# Nanobody swaps against a molybdopterin synthase sulfur carrier subunit

The surface this nanobody covered on the molybdopterin synthase sulfur carrier subunit from Steinernema ran across several strands, their neighbouring loops, the edge of a helix and the C-terminal tail. It mixed exposed hydrophobic side chains with polar and charged ones. No experiment underlies the structures or binding outcomes described here; all are computed predictions.

Target sequence: MAAERIEVTVLLFGKAKELAGSDQATVTLDSVISYSDLKKTIFESIEGLAPIKSSCMLAVEQNYLTHDDLEIHLRPTSELAVIPPLSGG

Starting nanobody: EVQLVESGGGVVQPGGSLRLSCAASGSISSIIIMAWYRQAPGKQRELVALIFSNGNTESADSVKGRFTISRVNAKDTVYLQMNSLRPEDTALYYCYMGARRGPRIPEYWGQGTLVTVSS

Backbone model:
Amino acid sequence: MAAERIEVTVLLFGKAKELAGSDQATVTLDSVISYSDLKKTIFESIEGLAPIKSSCMLAVEQNYLTHDDLEIHLRPTSELAVIPPLSGG
Amino acid sequence: EVQLVESGGGVVQPGGSLRLSCAASGSISSIIIMAWYRQAPGKQRELVALIFSNGNTESADSVKGRFTISRVNAKDTVYLQMNSLRPEDTALYYCYMGARRGPRIPEYWGQGTLVTVSS
Repeated sequence: MAAERIEVTVLLFGKAKELAGSDQATVTLDSVISYSDLKKTIFESIEGLAPIKSSCMLAVEQNYLTHDDLEIHLRPTSELAVIPPLSGG
Repeated sequence: EVQLVESGGGVVQPGGSLRLSCAASGSISSIIIMAWYRQAPGKQRELVALIFSNGNTESADSVKGRFTISRVNAKDTVYLQMNSLRPEDTALYYCYMGARRGPRIPEYWGQGTLVTVSS
């Protein structure tokens, strides 16, 4: 059974916006996806974000995601957010 | 033009507490994210704490357990309760709000309120 490939909007805030050079980006990904694969796909698809991947968090519809989220269901209207690094040093 | 206005900064001894407030001078529709950043002299601006409009929060590791971000549901107002303050918390603290306006994600910044932690 093939998961549907969809395009979703990823909102970029703070440092993520600066590095990407855009307020948002469109990323193609599976409509059912784990947190690990979602994070990998987003940070590989949006140029400039790779250096901050480990320090950023993700949210879907304003709900933070964690490694415990093994099955995330997305629609083309879903809004993802890349939350800039919270650690200062 | 909407402005964010911070207040509550000041001078406090180590171990003390402060509560920062930030309010918009007008209405900001479709706020997604509110946050506090800080910048110490010679350092980069860093995220301190963040809250989504639905109430979910996160804080930098350096302030976890000491700082709490909160908001007032009926207003575009965000607070930062700072407890157990340390000299390294000395910085200019900026309020931040990110909103959605169609295809745009306008971001709003305050001018900052100074927090000095020293004897």

Residues are numbered sequentially along each chain, without an antibody numbering scheme. Each variant was built from and compared with the template, the best design at that point.

## N54S

N54, in the binder's CDR2, lay against target Q62 and hydrogen-bonded with it. The swap to serine was predicted to be neutral. Serine kept only its backbone hydrogen bond to Q62, suggesting that the asparagine side chain was dispensable. The template kept N54.

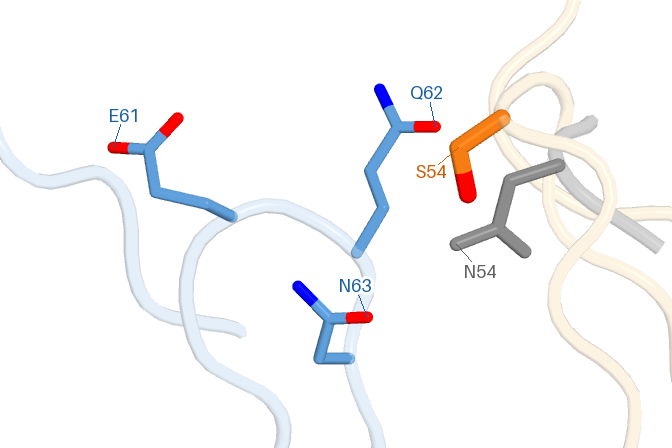
N54S beside target E61, Q62 and N63, with the old side chain gray, the new one orange and target residues blue. In every panel, a dashed line is a polar contact in that particular model; the description keeps to bonds found in a majority of the models.

## R100V

In CDR3, binder R100 formed a salt bridge with target E79. Valine was predicted to be harmless, and the template stayed unchanged. V100 only grazed target L11 and Q24, while backbone hydrogen bonds shifted nearby. The salt bridge probably contributed little, as is common for charge pairs exposed to water.

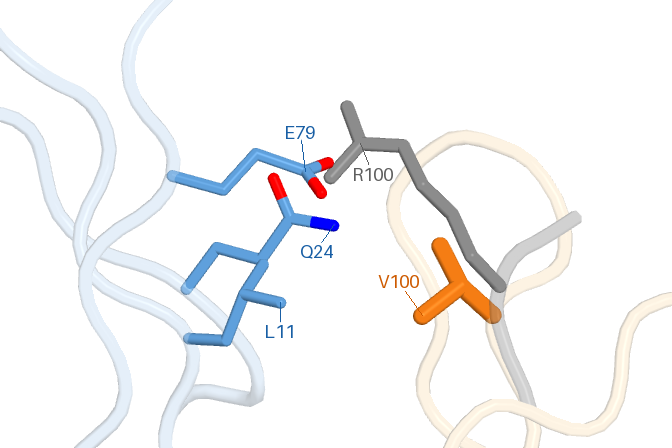
R100V with target L11, Q24 and E79.

## N54D

Aspartate replaced binder N54, the hydrogen-bonding partner of target Q62. This variant was expected to be a weaker binder and was dropped. It could not be placed reliably on the target. Since serine had been tolerated, the likely problem was a negative charge near target E61 and the backbone carbonyl of Q62.

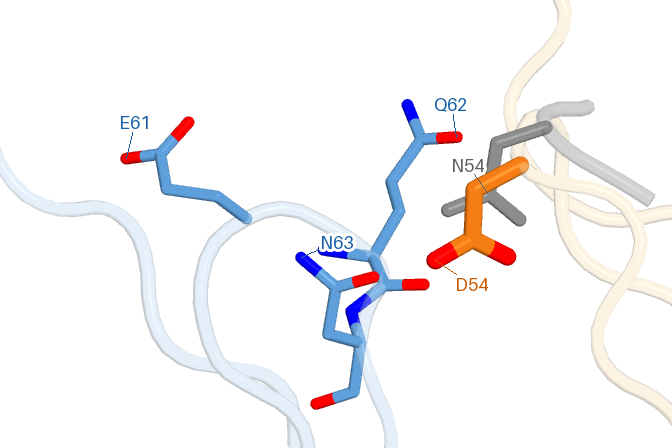
N54D, laid onto the earlier design's pose, with target E61, Q62 and N63.

## N54Q and N56R

Binder N54 engaged target Q62, while binder N56 hydrogen-bonded to the target's Q62 backbone and N63 and rested on Y64. Swapping them for glutamine and arginine was predicted to diminish binding, so neither was kept. No dependable binding mode emerged. Longer side chains may have fitted this loop poorly, but the variant could not separate the two swaps.

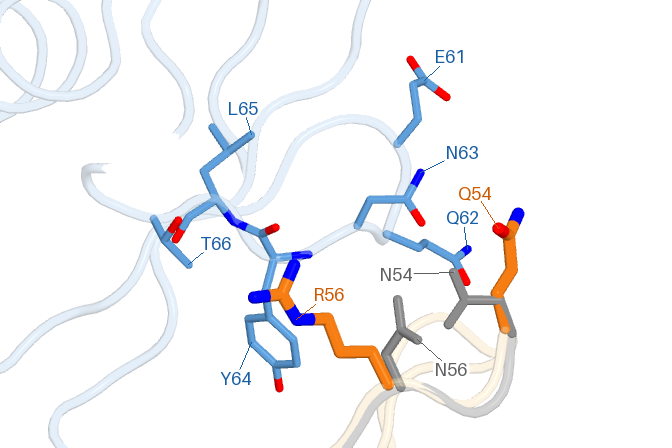
N54Q and N56R, laid onto the earlier design's pose, with target E61 through T66.

## E107D

E107, in the binder's CDR3, made a salt bridge with K17 on the target helix, lay along that lysine and hydrogen-bonded to the backbone of target G14. Shortening it to aspartate was predicted to boost binding, and E107D entered the template. Only the salt bridge remained, so the contacts did not explain the gain. A shorter acid may lose less flexibility on binding.

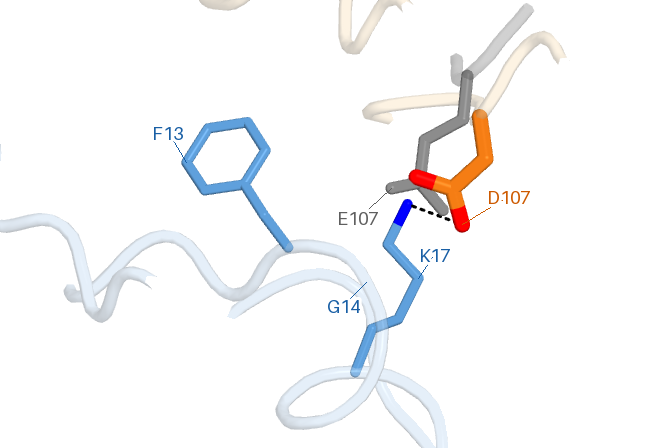
E107D with target F13, G14 and K17.

## D107Y

Tyrosine took the place of binder D107, which paired with target K17. The swap was predicted to be strongly deleterious and was discarded. The model found no convincing complex, plausibly because a bulky, uncharged ring could not replace the salt bridge.

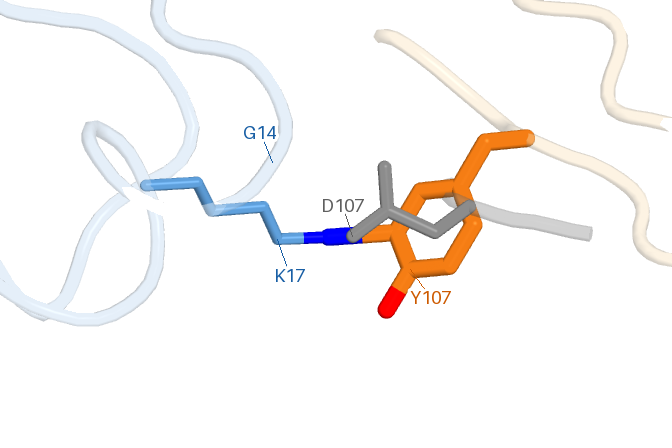
D107Y with target G14 and K17.

## D107G

The same binder aspartate, opposite target K17, was swapped for glycine. A much weaker binder was expected, and D107 stayed. Again the placement was uncertain. Since both a large and a tiny neutral residue had fared badly, the missing charge was the likeliest shared cause.

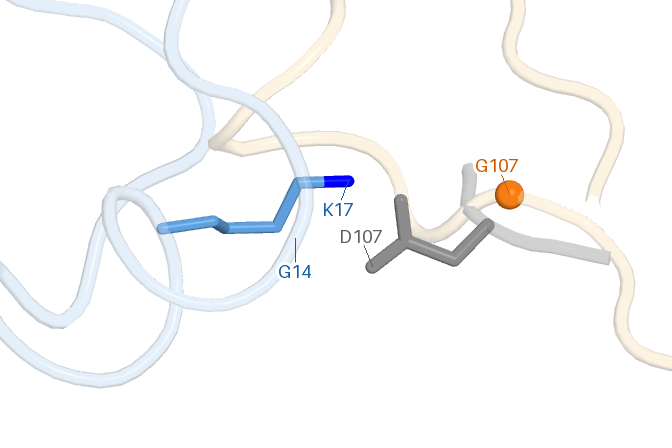
D107G, laid onto the earlier design's pose, with target G14 and K17.

## G98V and I105F

In CDR3, binder G98 only brushed target F13. Binder I105 touched target L11, F13 and D23, with backbone hydrogen bonds to K17 and D23. Together, valine and phenylalanine were predicted to boost binding greatly, and both joined the template.

V98 now sat against target F13, as did binder Y96, while binder I32 lost that contact. F105 spread across target T9, L11, D23, Q24 and E79, keeping the backbone bond to D23. Fuller coverage of the hydrophobic patch probably accounted for the gain, though neither swap was tested alone.

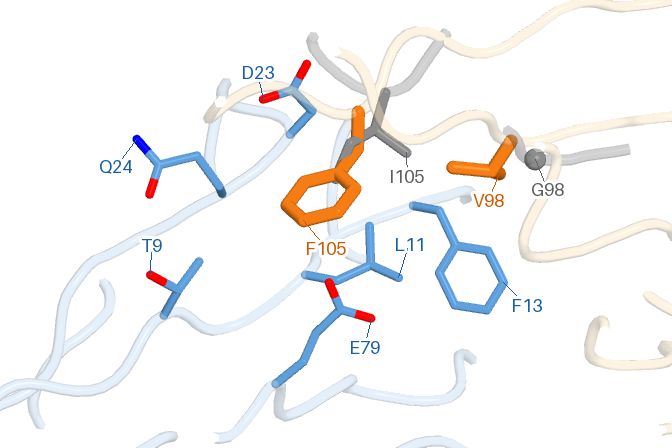
G98V and I105F with target T9, L11, F13, D23, Q24 and E79.

## N54S and R104K

Binder N54 bonded with target Q62, and binder R104, in CDR3, lay against target D23 in a salt bridge. The serine and lysine pair was predicted to be harmful and was set aside. S54 preserved the Q62 contacts, but K104 hardly reached target D23, and binder F105 lost touch with target E79. N54S alone had been predicted to be neutral in an earlier template, which pointed tentatively to the lysine.

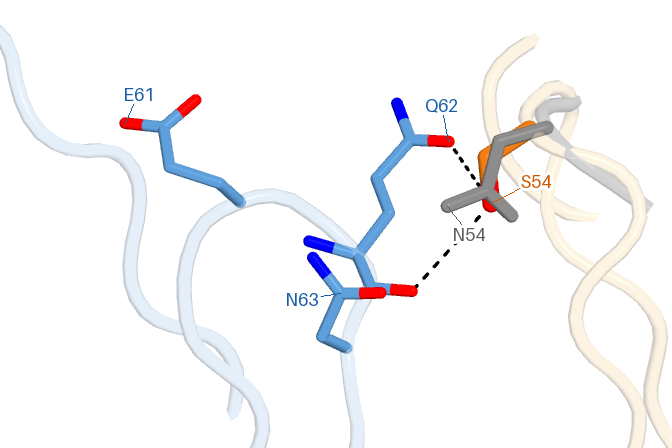
N54S with target E61, Q62 and N63.

## D107E

Binder D107, now resting on target K17 as well as pairing with it, was returned to glutamate. This was predicted to diminish binding sharply, so the template kept aspartate. E107 held the salt bridge and regained the bond to target G14, while binder R104 lost its close fit against target D23. The contacts hardly explained so large a drop, but both comparisons favored the shorter acid.

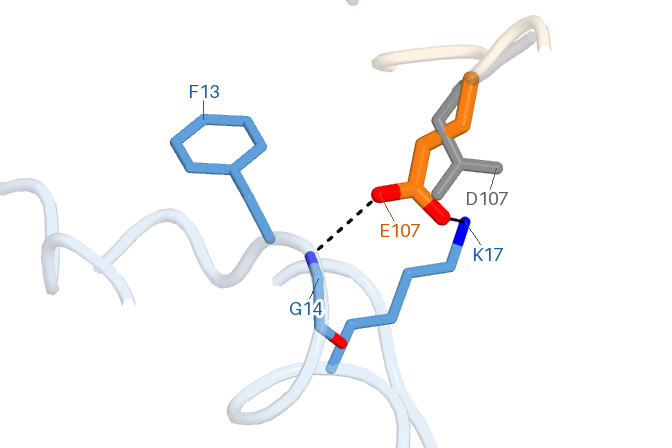
D107E with target F13, G14 and K17.

## P106K

Binder P106, in CDR3, made only glancing contact with target D23. Lysine there was predicted to be very harmful and was not adopted. The variant had no reliable docked arrangement. Proline may have held the loop in a shape that presented the binder's neighbouring F105 and D107.

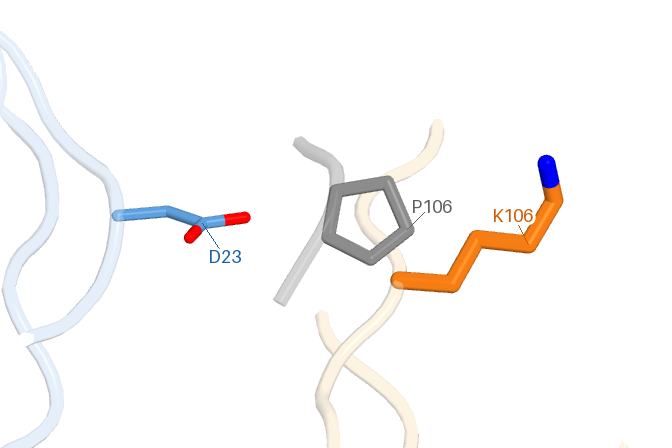
P106K with target D23.

## N56R

This time binder N56, which bonded to target Q62 and N63 and rested on Y64, was swapped on its own. The arginine variant was expected to be a far weaker binder and was rejected. R56 merely leaned on target N63, with the hydrogen bonds and the Y64 contact gone. A compact amide apparently matched this loop better than a long cation.

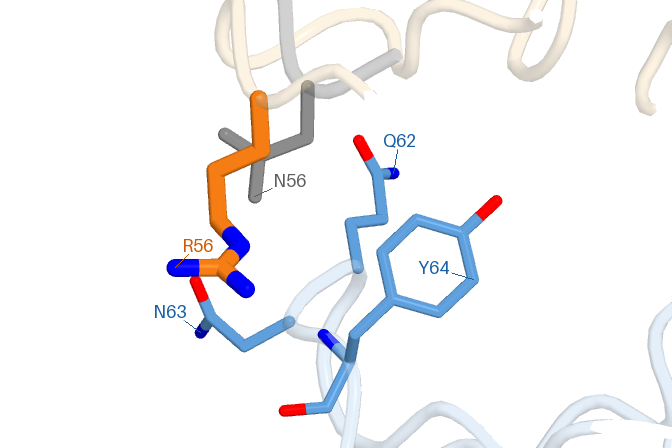
N56R with target Q62, N63 and Y64.

## I33Y

In CDR1, binder I33 sat against target F13. Tyrosine was predicted to be highly deleterious, leaving the template as it was. No trustworthy complex was obtained, perhaps because the ring did not fit the space beside F13.

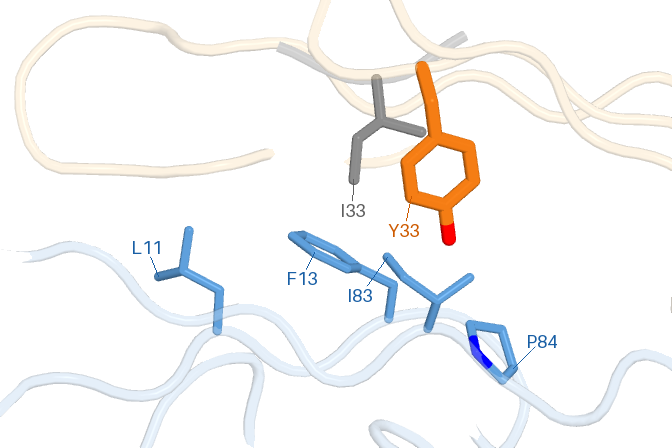
I33Y with target L11, F13, I83 and P84.

## I33L

Leucine, an isomer of isoleucine, was next tried at binder I33, against target F13. It was predicted to diminish binding markedly, and I33 remained. L33 still touched F13, but in CDR3 the fit of binder R104 on target D23 and of binder F105 on target E79 loosened. This suggested that isoleucine's branching pattern mattered as well as its hydrophobicity.

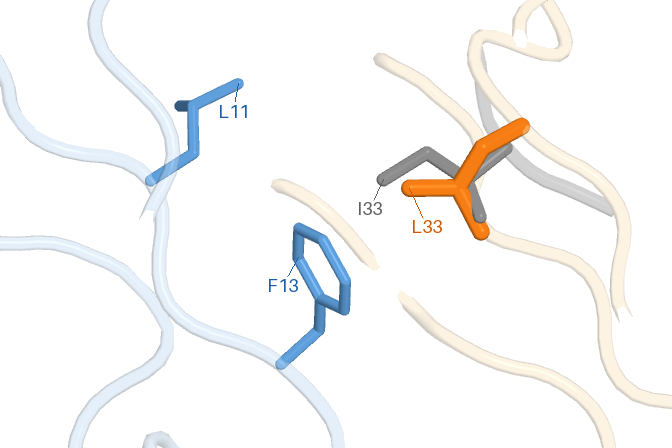
I33L with target L11 and F13.

## F52D

Binder F52, in CDR2, nestled among target A59, Q62, Y64 and I83. With aspartate there, a much weaker binder was expected, and the swap was dropped. The model could not settle on a placement. Trading the ring for a small charged group would probably leave this largely hydrophobic site unfilled.

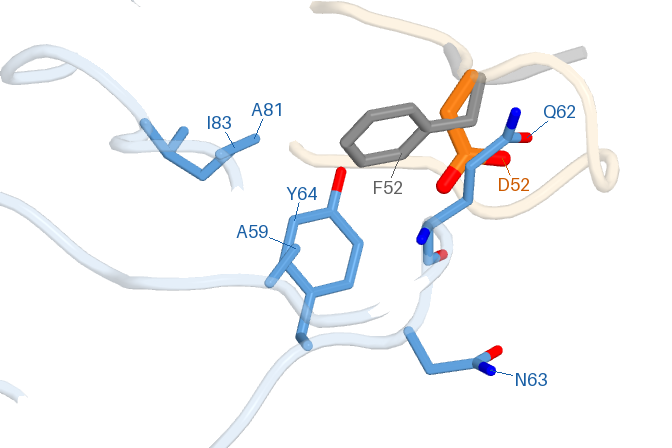
F52D, laid onto the earlier design's pose, with target A59, Q62, N63, Y64, A81 and I83.

## I33K and F52Y

Binder I33 touched target F13, and binder F52 covered the site around target A59 and I83. Lysine and tyrosine together were predicted to be severely harmful; neither was retained. The binding mode was unresolved. Both swaps put polar groups against nonpolar surface, but given the sensitivity of binder position 33, tyrosine's own effect remained unknown.

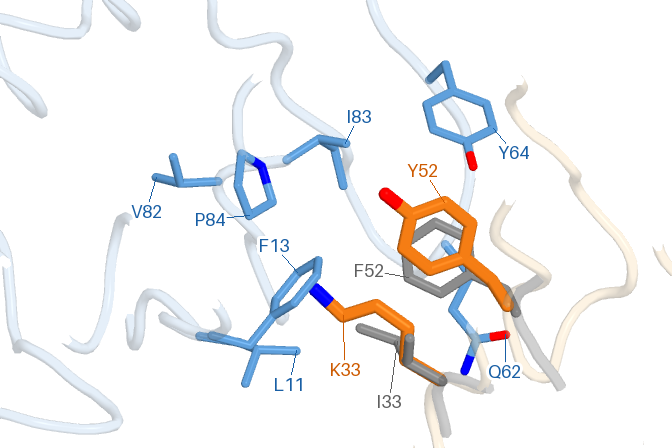
I33K and F52Y, laid onto the earlier design's pose, with target L11, F13, Q62, Y64, V82, I83 and P84.

## N54Y and N56R

Binder N54 and N56, which together engaged target Q62 through Y64, became tyrosine and arginine. The pair was predicted to be strongly deleterious and was not carried forward. No credible complex resulted. N56R alone had been enough for a large predicted loss, so little could be inferred about the tyrosine.

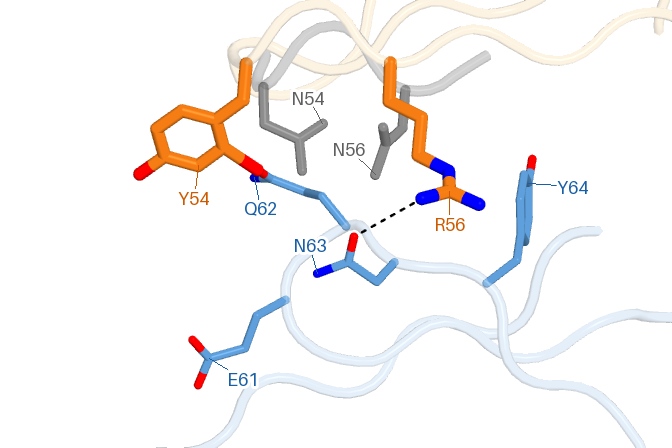
N54Y and N56R with target E61, Q62, N63 and Y64.

## T57P

Binder T57, in CDR2, only skimmed target Y64. Proline was predicted to be beneficial, and this variant became the template. P57 made equally little contact, but binder L50 now reached target F13, I83 and L86. The effect was probably indirect, perhaps through a stiffer CDR2 backbone.

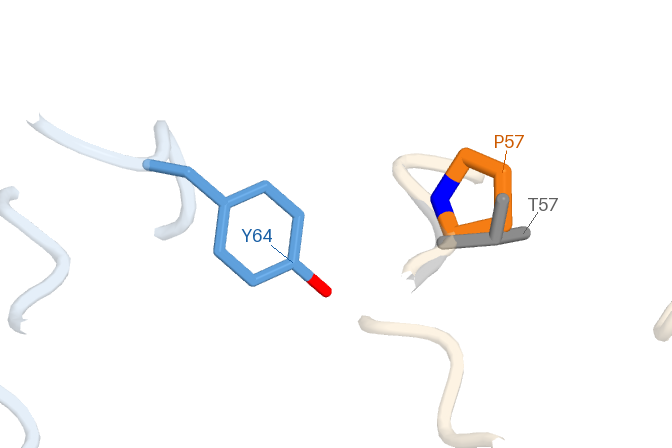
T57P with target Y64.

## E58I

Binder E58, in CDR2, lay across target M57, Y64 and L86. Isoleucine was predicted to leave binding about the same, so E58 stayed. I58 touched the same residues, while binder L50 lost contact with target I83 and L86. Glutamate's carbon chain seemed to serve as well as a hydrophobic side chain here.

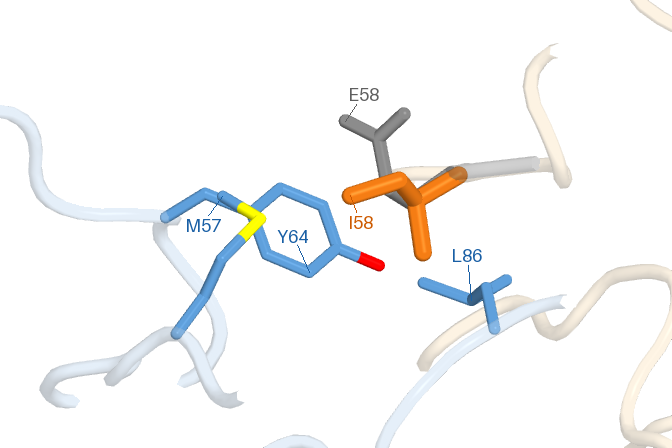
E58I with target M57, Y64 and L86.

## The resulting design

The best design carried T57P, G98V, I105F and E107D. It was expected to be a much stronger binder than the starting nanobody, and its interface was modelled with confidence.

Final nanobody: EVQLVESGGGVVQPGGSLRLSCAASGSISSIIIMAWYRQAPGKQRELVALIFSNGNPESADSVKGRFTISRVNAKDTVYLQMNSLRPEDTALYYCYMVARRGPRFPDYWGQGTLVTVSS

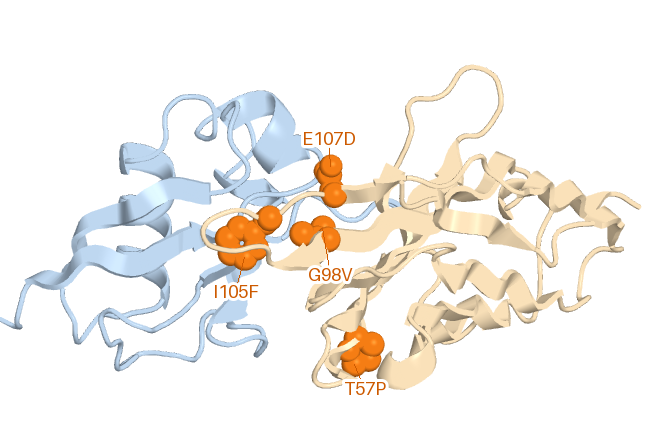
The whole final complex, with the target pale blue, the binder pale orange and side chains that differ from the start as orange spheres.

## What this target wants from a binder

The predictions favored closely fitted hydrophobic cover of the target's exposed nonpolar residues. That meant isoleucine at binder position 33 against target F13, phenylalanine at 52 over target A59 and I83, and the pair of V98 and F105 across target F13 and L11.

Around that core, they favored aspartate at binder 107 for target K17, asparagine at 56 for the target's Q62 to Y64 loop and, less certainly, arginine at 104 for target D23. Prolines at binder 57 and 106 were preferred, probably for backbone shape. There was more freedom at binder 54, 58 and 100, which tolerated serine, isoleucine and valine, respectively.

The predictions argued against aspartate at binder 52 or 54, arginine at 56, lysine at 106, and uncharged residues at 107. Even conservative swaps, leucine at 33 and glutamate at 107, were best avoided.